# Pairing a minibinder with the sheet edge of a coat protein

The exposed edge of a β-sheet poses two chemical problems at once. Its backbone amides and carbonyls need hydrogen-bond partners, while its side chains point alternately to opposite faces, each with its own shape and charge. Here the edge belongs to a coat protein from Leviviricetes, a class of RNA bacteriophages. All structures and binding effects described below are computed, and none has been measured.

Target sequence: MFSDTITFTDLHGTTDYTLTRINQDGYSSEYLLRQSTYDMRLTIKNISYTDKKSGVVYDRHTVQLTETTYAVAPATRNVVRKSYLVFEVAQGDTVASAVEVALGLANFCAASTGANLLKMANFES

Starting binder, 64 residues: PSREEMRQYMLRVMRAQLEAQRKAGAKSSAVILFLDPPPEDLENPDELIMSVLDEVFDEFKAQN

Computed backbone of the complex, before any changes:
């Protein structure tokens, strides 16, 4: 079970951001940090479904972070940044193996203080 | 960028990630997306992202 709080220790460099659970049901949780100039929302969702074509059951796991920086005059619009990681585990696959695929992708993105993310943001491929 | 341009971008990025995983023999799949909407807010970005996710994961399953 995820904690009632989640802390990001390296978000925007060295600043700690602690989000508090504001909503939960049997397979999802929502966390919020609301400040005067911004908010951060983290959503964790777990669903299961049957693929109609194959009859195979899949579990889909999603984590989403949304940062909203509120407009400051003369600006009139908030700046919204969203990040998603989504992975599926097919019936018959080992959960640990599926996690390794997702972890590999996450590690690629995190490597060398986000150097690969910066390359992507500069339209390198 | 327009809503359709954003949709095509997300499809392209996610398809590339999933194709690499399929070629490596993965039975399970993962995508990661980073989105910084333009100042003229894209309406219902979560709905758009979810529809693209559904489409690309369905394609991945059909090809395995």
């Amino acid at each position: 079970m995820f904690s009632d709080t989640i802390t990001f220790t390296d978000l925007h460099g060295t600043t700690d951001y602690t989000l508090t659970r504001i909503n939960q049901d049997g397979y999802s949780s929502e966390y919020l940090l609301r400040q005067s100039t911004y908010d951060m929302r983290l959503t964790i969702k777990n669903i299961s479904y049957t693929d109609k074509k194959s009859g195979v059951v899949y579990d889909r796991h999603t984590v989403q972070l949304t940062e909203t920086t509120y407009a400051v005059a003369p600006a009139t619009r908030n700046v919204v940044r969203k990040s998603y990681l989504v992975f599926e585990v097919a019936q018959g696959d080992t959960v640990a193996s599926a996690v390794e695929v997702a972890l590999g992708l996450a590690n690629f993105c995190a490597a060398s203080t986000g150097a690969n993310l910066l390359k992507m943001a500069n339209f390198e491929s | 960028p327009s809503r359709e341009e954003m949709r095509q971008y997300m499809l392209r990025v996610m398809r590339a990630q999933l194709e690499a995983q399929r070629k490596a023999g993965a039975k399970s799949s993962a995508v990661i997306l980073f989105l910084d909407p333009p100042p003229e807010d894209l309406e219902n970005p979560d709905e758009l992202i979810m529809s693209v996710l559904d489409e690309v994961f369905d394609e991945f399953k059909a090809q395995n």

The binder lays a strand along this edge, pairing the backbones of its S29, V31, L33 and L35 with target E88, V86, Y84 and K82. Its second helix covers the face bearing target Y84 and V86. Each trial makes one edit to the parent, the best design so far.

## Trial 1: I32V

In the prediction, I32V seems not to matter for binding. Isoleucine in the binder's strand rests against target L85, L105 and C109, and valine reaches the same residues. Both are hydrophobic and β-branched, which probably makes the missing carbon easy to tolerate. The parent keeps I32.

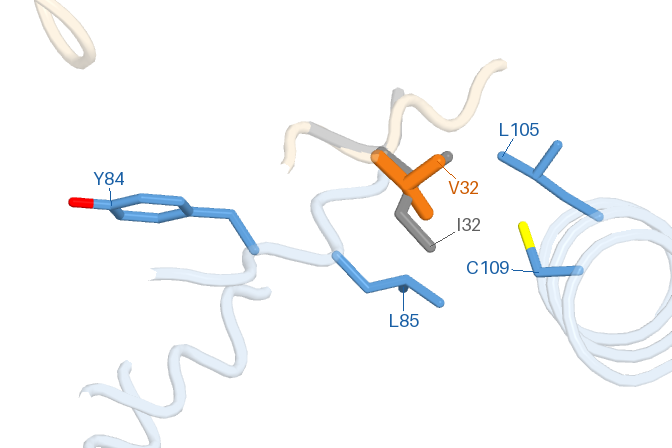
The I32V edit beside target Y84, L85, L105 and C109, with the old side chain gray, the new one orange and target residues blue. Throughout, dashed lines are the polar contacts of just the one model drawn; only those that persist from model to model count as bonds in the text.

## Trial 2: A30R

The A30R change seems to hurt predicted binding. The small methyl group of binder A30 sits against target F87 and A102, whereas the arginine variant cannot be placed reliably. A long, charged side chain probably finds neither room nor water in this nonpolar spot. Alanine stays.

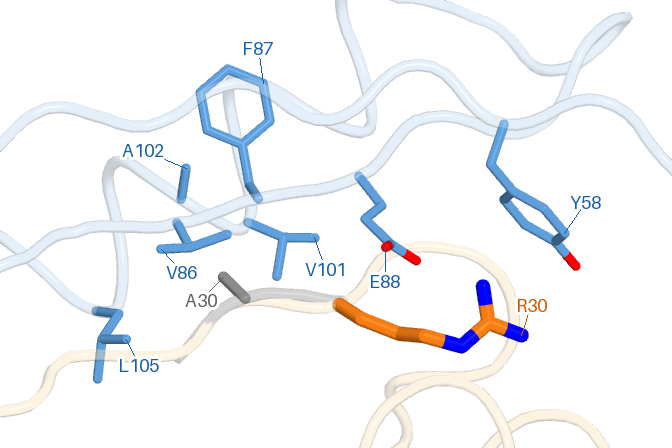
The A30R edit among target F87, V101, A102 and L105.

## Trial 3: S29P

Given S29P, the binder is expected to bind the target better. In the loop entering the strand, proline preserves serine's backbone hydrogen bond with target E88 and adds packing against that residue. Binder S28 also gains a hydrogen bond to the backbone of target A90. The ring restricts backbone rotation and may hold the loop ready for pairing. S29P is carried forward.

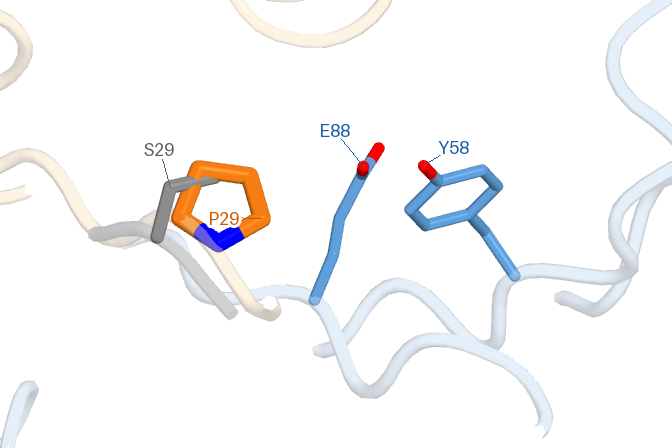
The S29P edit beside target Y58 and E88.

## Trial 4: F57S

The F57S variant is predicted to bind worse. Phenylalanine reaches from the binder's second helix to target V86 and E88. With serine, no dependable bound arrangement emerges, so its contacts are unknown. A small hydroxyl-bearing side chain presumably cannot cover the surface that the ring does. The parent retains F57.

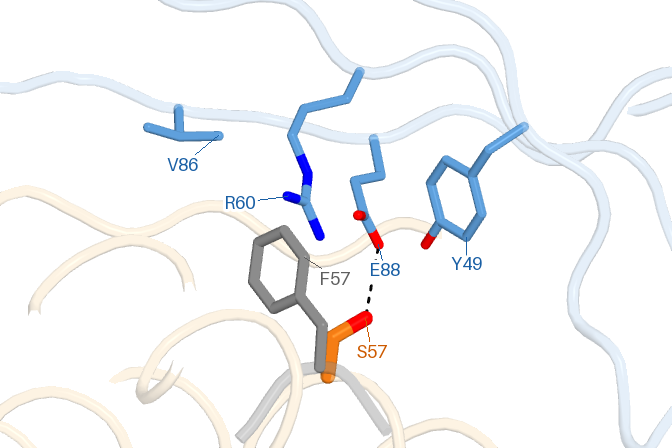
The F57S edit with target Y49, R60, V86 and E88.

## Trial 5: L35H

The binder is changed by L35H, and what follows is a predicted impairment. Histidine keeps the strand's backbone hydrogen bond with target K82, but binder P45 loses contact with that lysine, and binder D46 loses its hydrogen bond to target Q64. The polar ring may unsettle the start of the second helix. The edit is dropped.

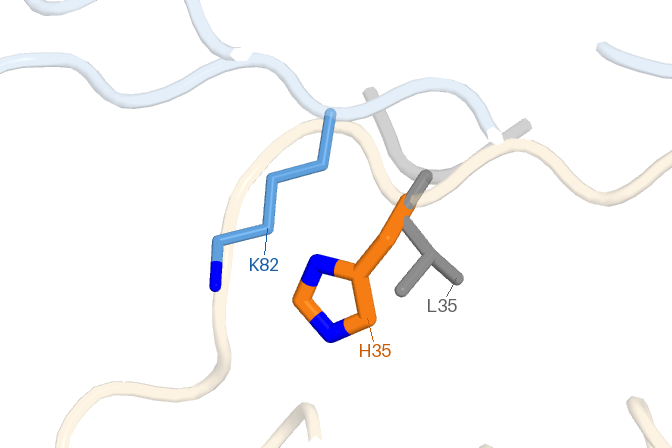
The L35H edit beside target K82.

## Trial 6: F34Y

F34Y seems to hurt computed binding. Phenylalanine in the binder's strand lies against target S83, C109 and L117, while tyrosine contacts target R81 instead. Burying a hydroxyl without a partner is costly, which may make this largely nonpolar patch less suitable for tyrosine. Gains elsewhere, including a salt bridge from binder E40 to target R77, do not compensate. F34 stays.

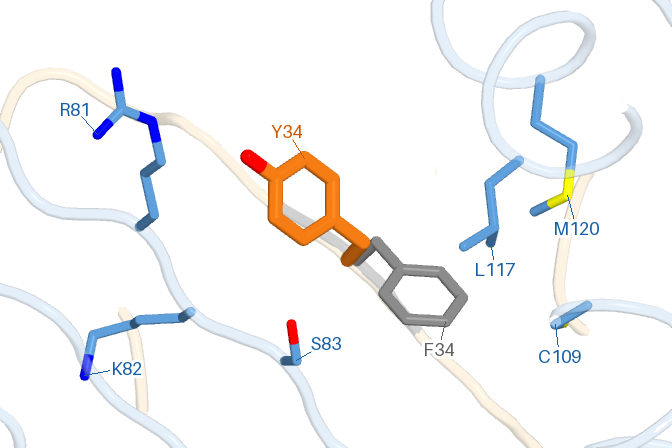
The F34Y edit among target R81, S83, C109 and L117.

## Trial 7: P37D

The P37D change seems to help predicted binding. Proline, in the loop leaving the strand, only grazes target V79 and V80. Aspartate packs against V79 and forms a backbone hydrogen bond with V80, while the backbone of binder P38 gains a bond to target R77. Replacing proline restores an amide hydrogen and frees the backbone, plausibly extending the pairing. P37D joins S29P in the parent.

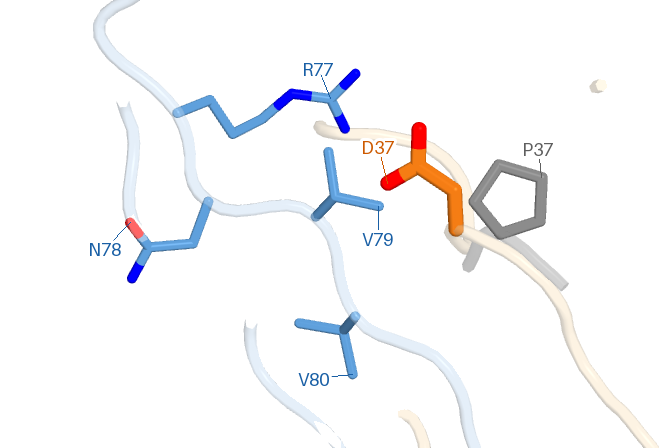
The P37D edit with target R77, N78, V79 and V80.

## Trial 8: L35A

If the binder is given L35A, it is expected to bind worse. The backbone bond with target K82 survives, but binder M50 loses contact with target Y84. As with histidine, backbone pairing alone seems insufficient, and leucine's nonpolar bulk may help seat the neighbouring helix. Leucine is retained.

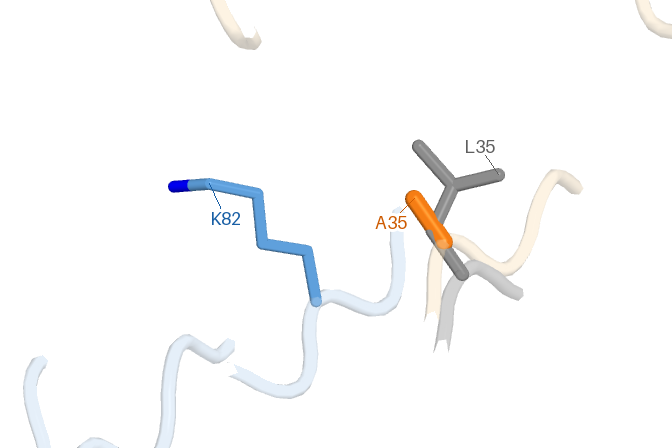
The L35A edit beside target K82.

## Trial 9: L35P

The L35P variant is predicted to bind far worse. Proline touches target K82 and Y84 but forfeits leucine's backbone hydrogen bond with K82, and binder D36 loses its salt bridge to target R81. Lacking an amide hydrogen, proline probably breaks the pairing that histidine and alanine preserve, which would explain the larger penalty. The parent is unchanged.

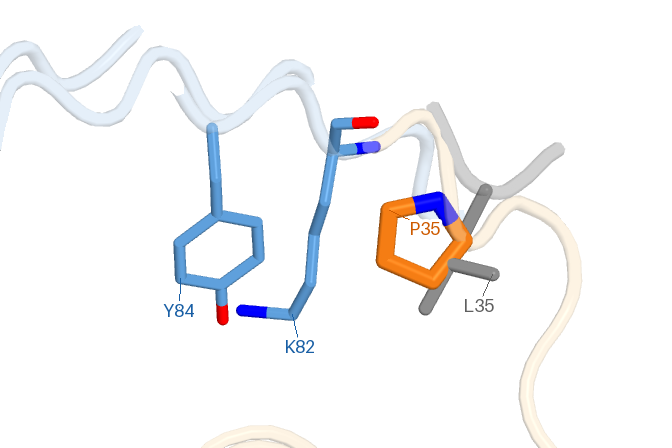
The L35P edit with target K82 and Y84.

## Trial 10: I49F

The binder is changed by I49F, and the computed result is enhanced binding. Isoleucine on the second helix contacts target Y84, whereas phenylalanine spans Y84 and V86. Binder L33 and L35 also gain contact with that tyrosine, suggesting a more complete hydrophobic cluster. Meanwhile, binder F34 trades target S83, C109 and L117 for R81, so that shift alone cannot explain the F34Y result. I49F is carried forward with S29P and P37D.

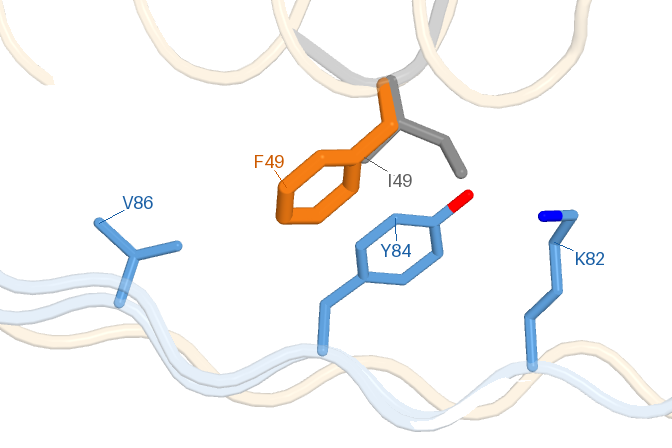
The I49F edit with target K82, Y84 and V86.

## Trial 11: E40Q

E40Q seems not to matter for predicted binding. Glutamate in the binder's loop both touches target R77 and forms a salt bridge with it, while glutamine keeps only the packing. The ion pair may be worth little because water competes for both charges. The parent keeps E40.

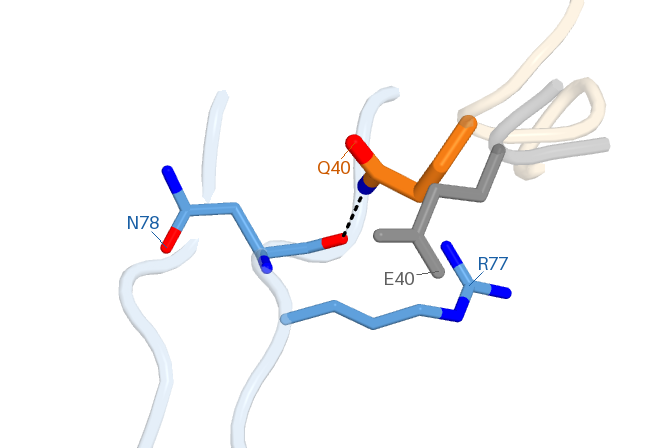
The E40Q edit beside target R77 and N78.

## Trial 12: P38D

The P38D change seems to do nothing to computed binding. Aspartate retains proline's contact with target V80 and adds a backbone hydrogen bond to it, and binder F34 returns to target S83, C109 and L117. The contacts do not explain why this brings no benefit. P38 stays.

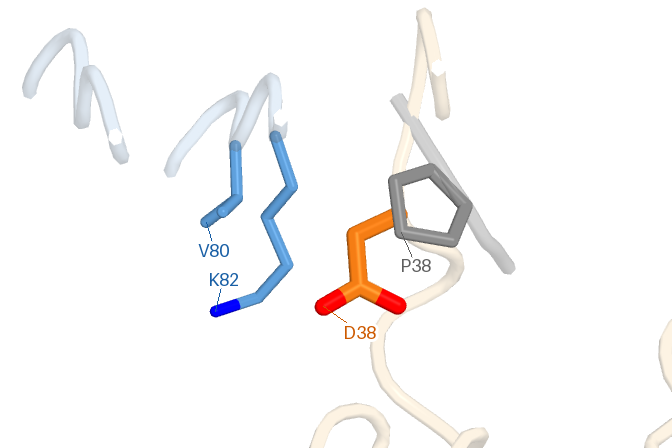
The P38D edit with target V80 and K82.

## Trial 13: E40W

Given E40W, the binder is expected to bind no differently. Tryptophan gives up both the salt bridge and the packing with target R77 and finds no lasting partner on the target. Together with E40Q, this suggests that binder position 40 contributes little. The edit is not kept.

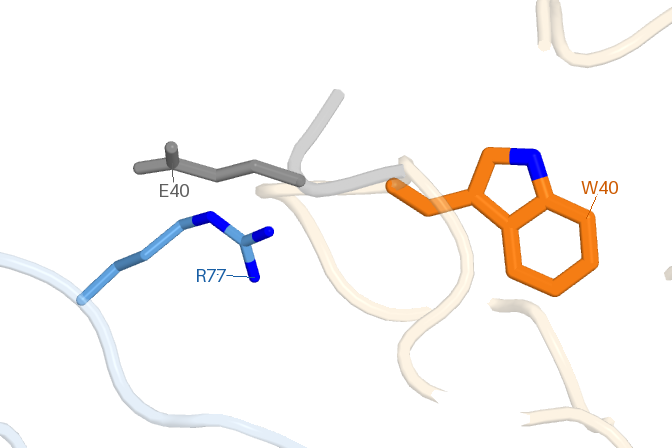
The E40W edit beside target R77.

## Trial 14: P45A

The P45A variant is predicted to bind about equally well. Proline, early in the binder's second helix, leans on target K82, while alanine only brushes target Y84. Binder F34 again moves back toward target S83, C109 and L117. The proline's contact appears dispensable, but without a gain the parent stands.

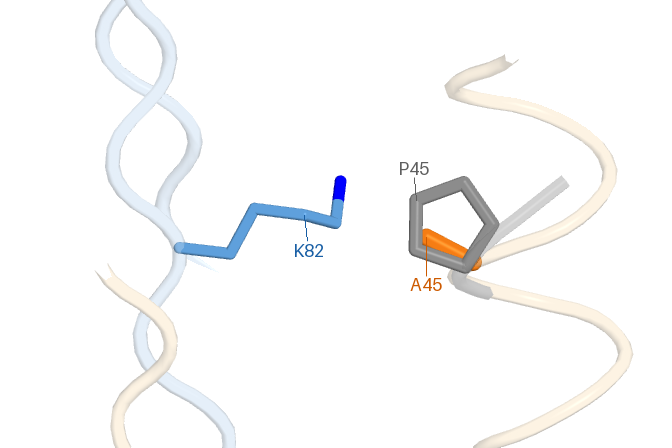
The P45A edit beside target K82.

## Trial 15: D37N

The binder is changed by D37N, with no net effect on modelled binding. In the current parent, D37 forms a salt bridge with target R77. Asparagine loses it but keeps the contact with target V79 and the backbone bond with V80. The benefit of P37D therefore probably comes from the backbone more than the charge. D37 remains.

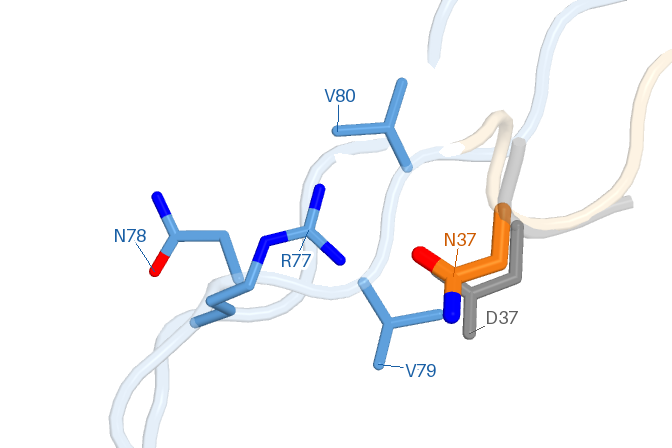
The D37N edit with target R77, N78, V79 and V80.

## Trial 16: L53A

L53A appears to leave predicted binding about the same. Leucine on the second helix touches target V86, and alanine makes no persistent target contact. Binder M50 and F57 gain contact with target R60, so small adjustments along the helix may offset the loss. The parent keeps L53.

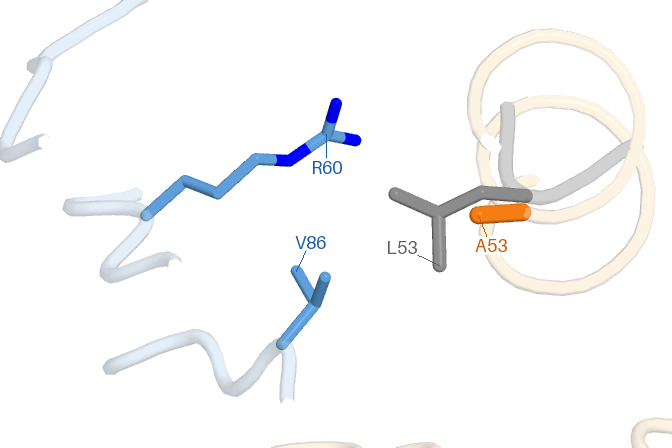
The L53A edit with target R60 and V86.

## Trial 17: D37E

The D37E change seems to make no difference to computed binding. Glutamate keeps the negative charge yet loses the salt bridge with target R77, while the packing on target V79 and the backbone bond with V80 persist. This again points to the main chain as the useful part of binder residue 37. Aspartate stays.

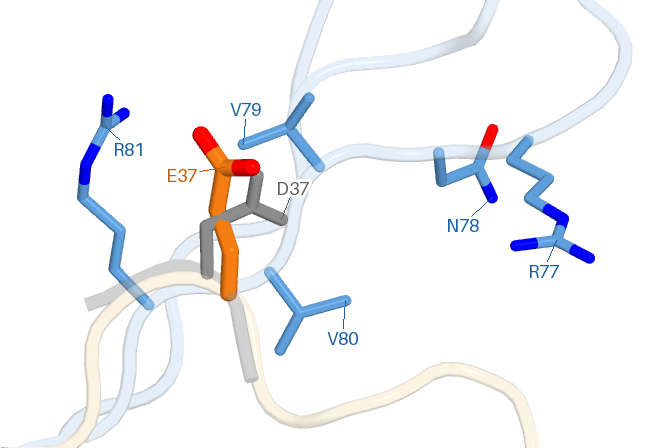
The D37E edit among target R77, V79, V80 and R81.

## Trial 18: L53F

If the binder is given L53F, it is expected to bind worse. Phenylalanine extends leucine's contact with target V86 to R60 and E88. However, binder F57 loses its packing against V86, and binder P29 its packing against E88. Since alanine is tolerated here, the likely trouble is excess bulk that displaces useful neighbours. The edit is dropped.

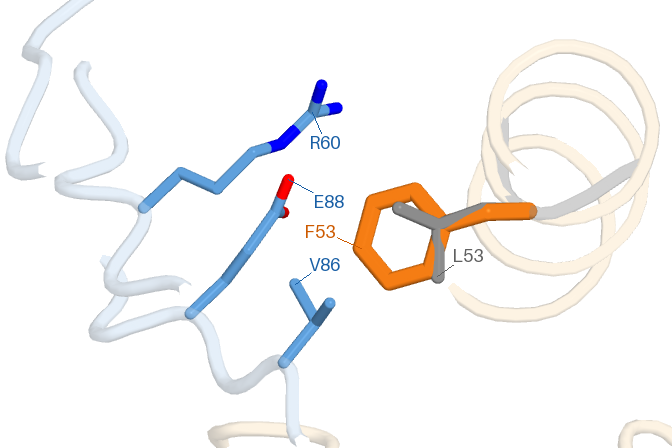
The L53F edit with target R60, V86 and E88.

## Trial 19: I32V

The I32V variant, now made in a parent carrying S29P, P37D and I49F, is predicted to bind about equally well. Valine again matches isoleucine's contacts with target L85, L105 and C109, so the tolerance holds in both backgrounds. I32 is retained.

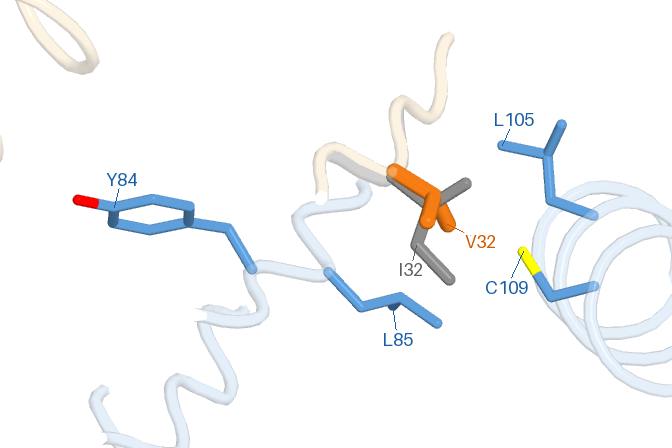
The I32V edit with target Y84, L85, L105 and C109.

## The design with S29P, P37D and I49F

The best design of the series carries S29P, P37D and I49F. It is predicted to bind far better than the starting binder, and its interface is modelled with confidence.

Final sequence: PSREEMRQYMLRVMRAQLEAQRKAGAKSPAVILFLDDPPEDLENPDELFMSVLDEVFDEFKAQN

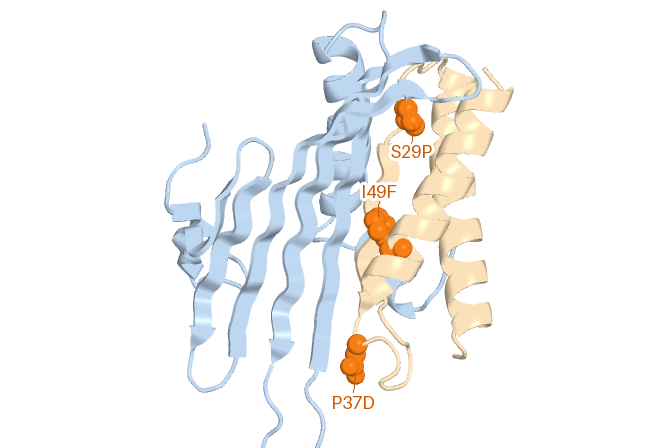
The whole final complex, with the target pale blue, the binder pale orange and the side chains that differ from the start as orange spheres.

## What this target wants from a binder

The predictions favor a strand that pairs without interruption from target E88 to K82, with a further backbone bond to V80. Proline must be judged position by position: it is favored at binder 29, strongly disfavored at 35 and better replaced at 37, where aspartate, asparagine and glutamate serve about equally.

Toward the target's helices, the predictions favor nonpolar binder side chains: a small alanine over arginine at 30, either isoleucine or valine at 32, and phenylalanine over tyrosine at 34. On the opposite face, around target Y84 and V86, they favor leucine at binder 35 and phenylalanine at 49 and 57. Shrinking L35, making it polar or replacing F57 with serine is best avoided. Binder position 53 accepts leucine or alanine, but phenylalanine there appears to crowd its neighbours.

Salt bridges from binder D36, D46, D54 and K61 to target R81, K82, R60 and E88 border the modelled interface, although no trial tests them directly. Those to target R77 appear individually expendable, and binder positions 38, 40 and 45 tolerate the replacements tried. Above all, the predictions favor continuous backbone pairing flanked by hydrophobic side chains sized to the available space.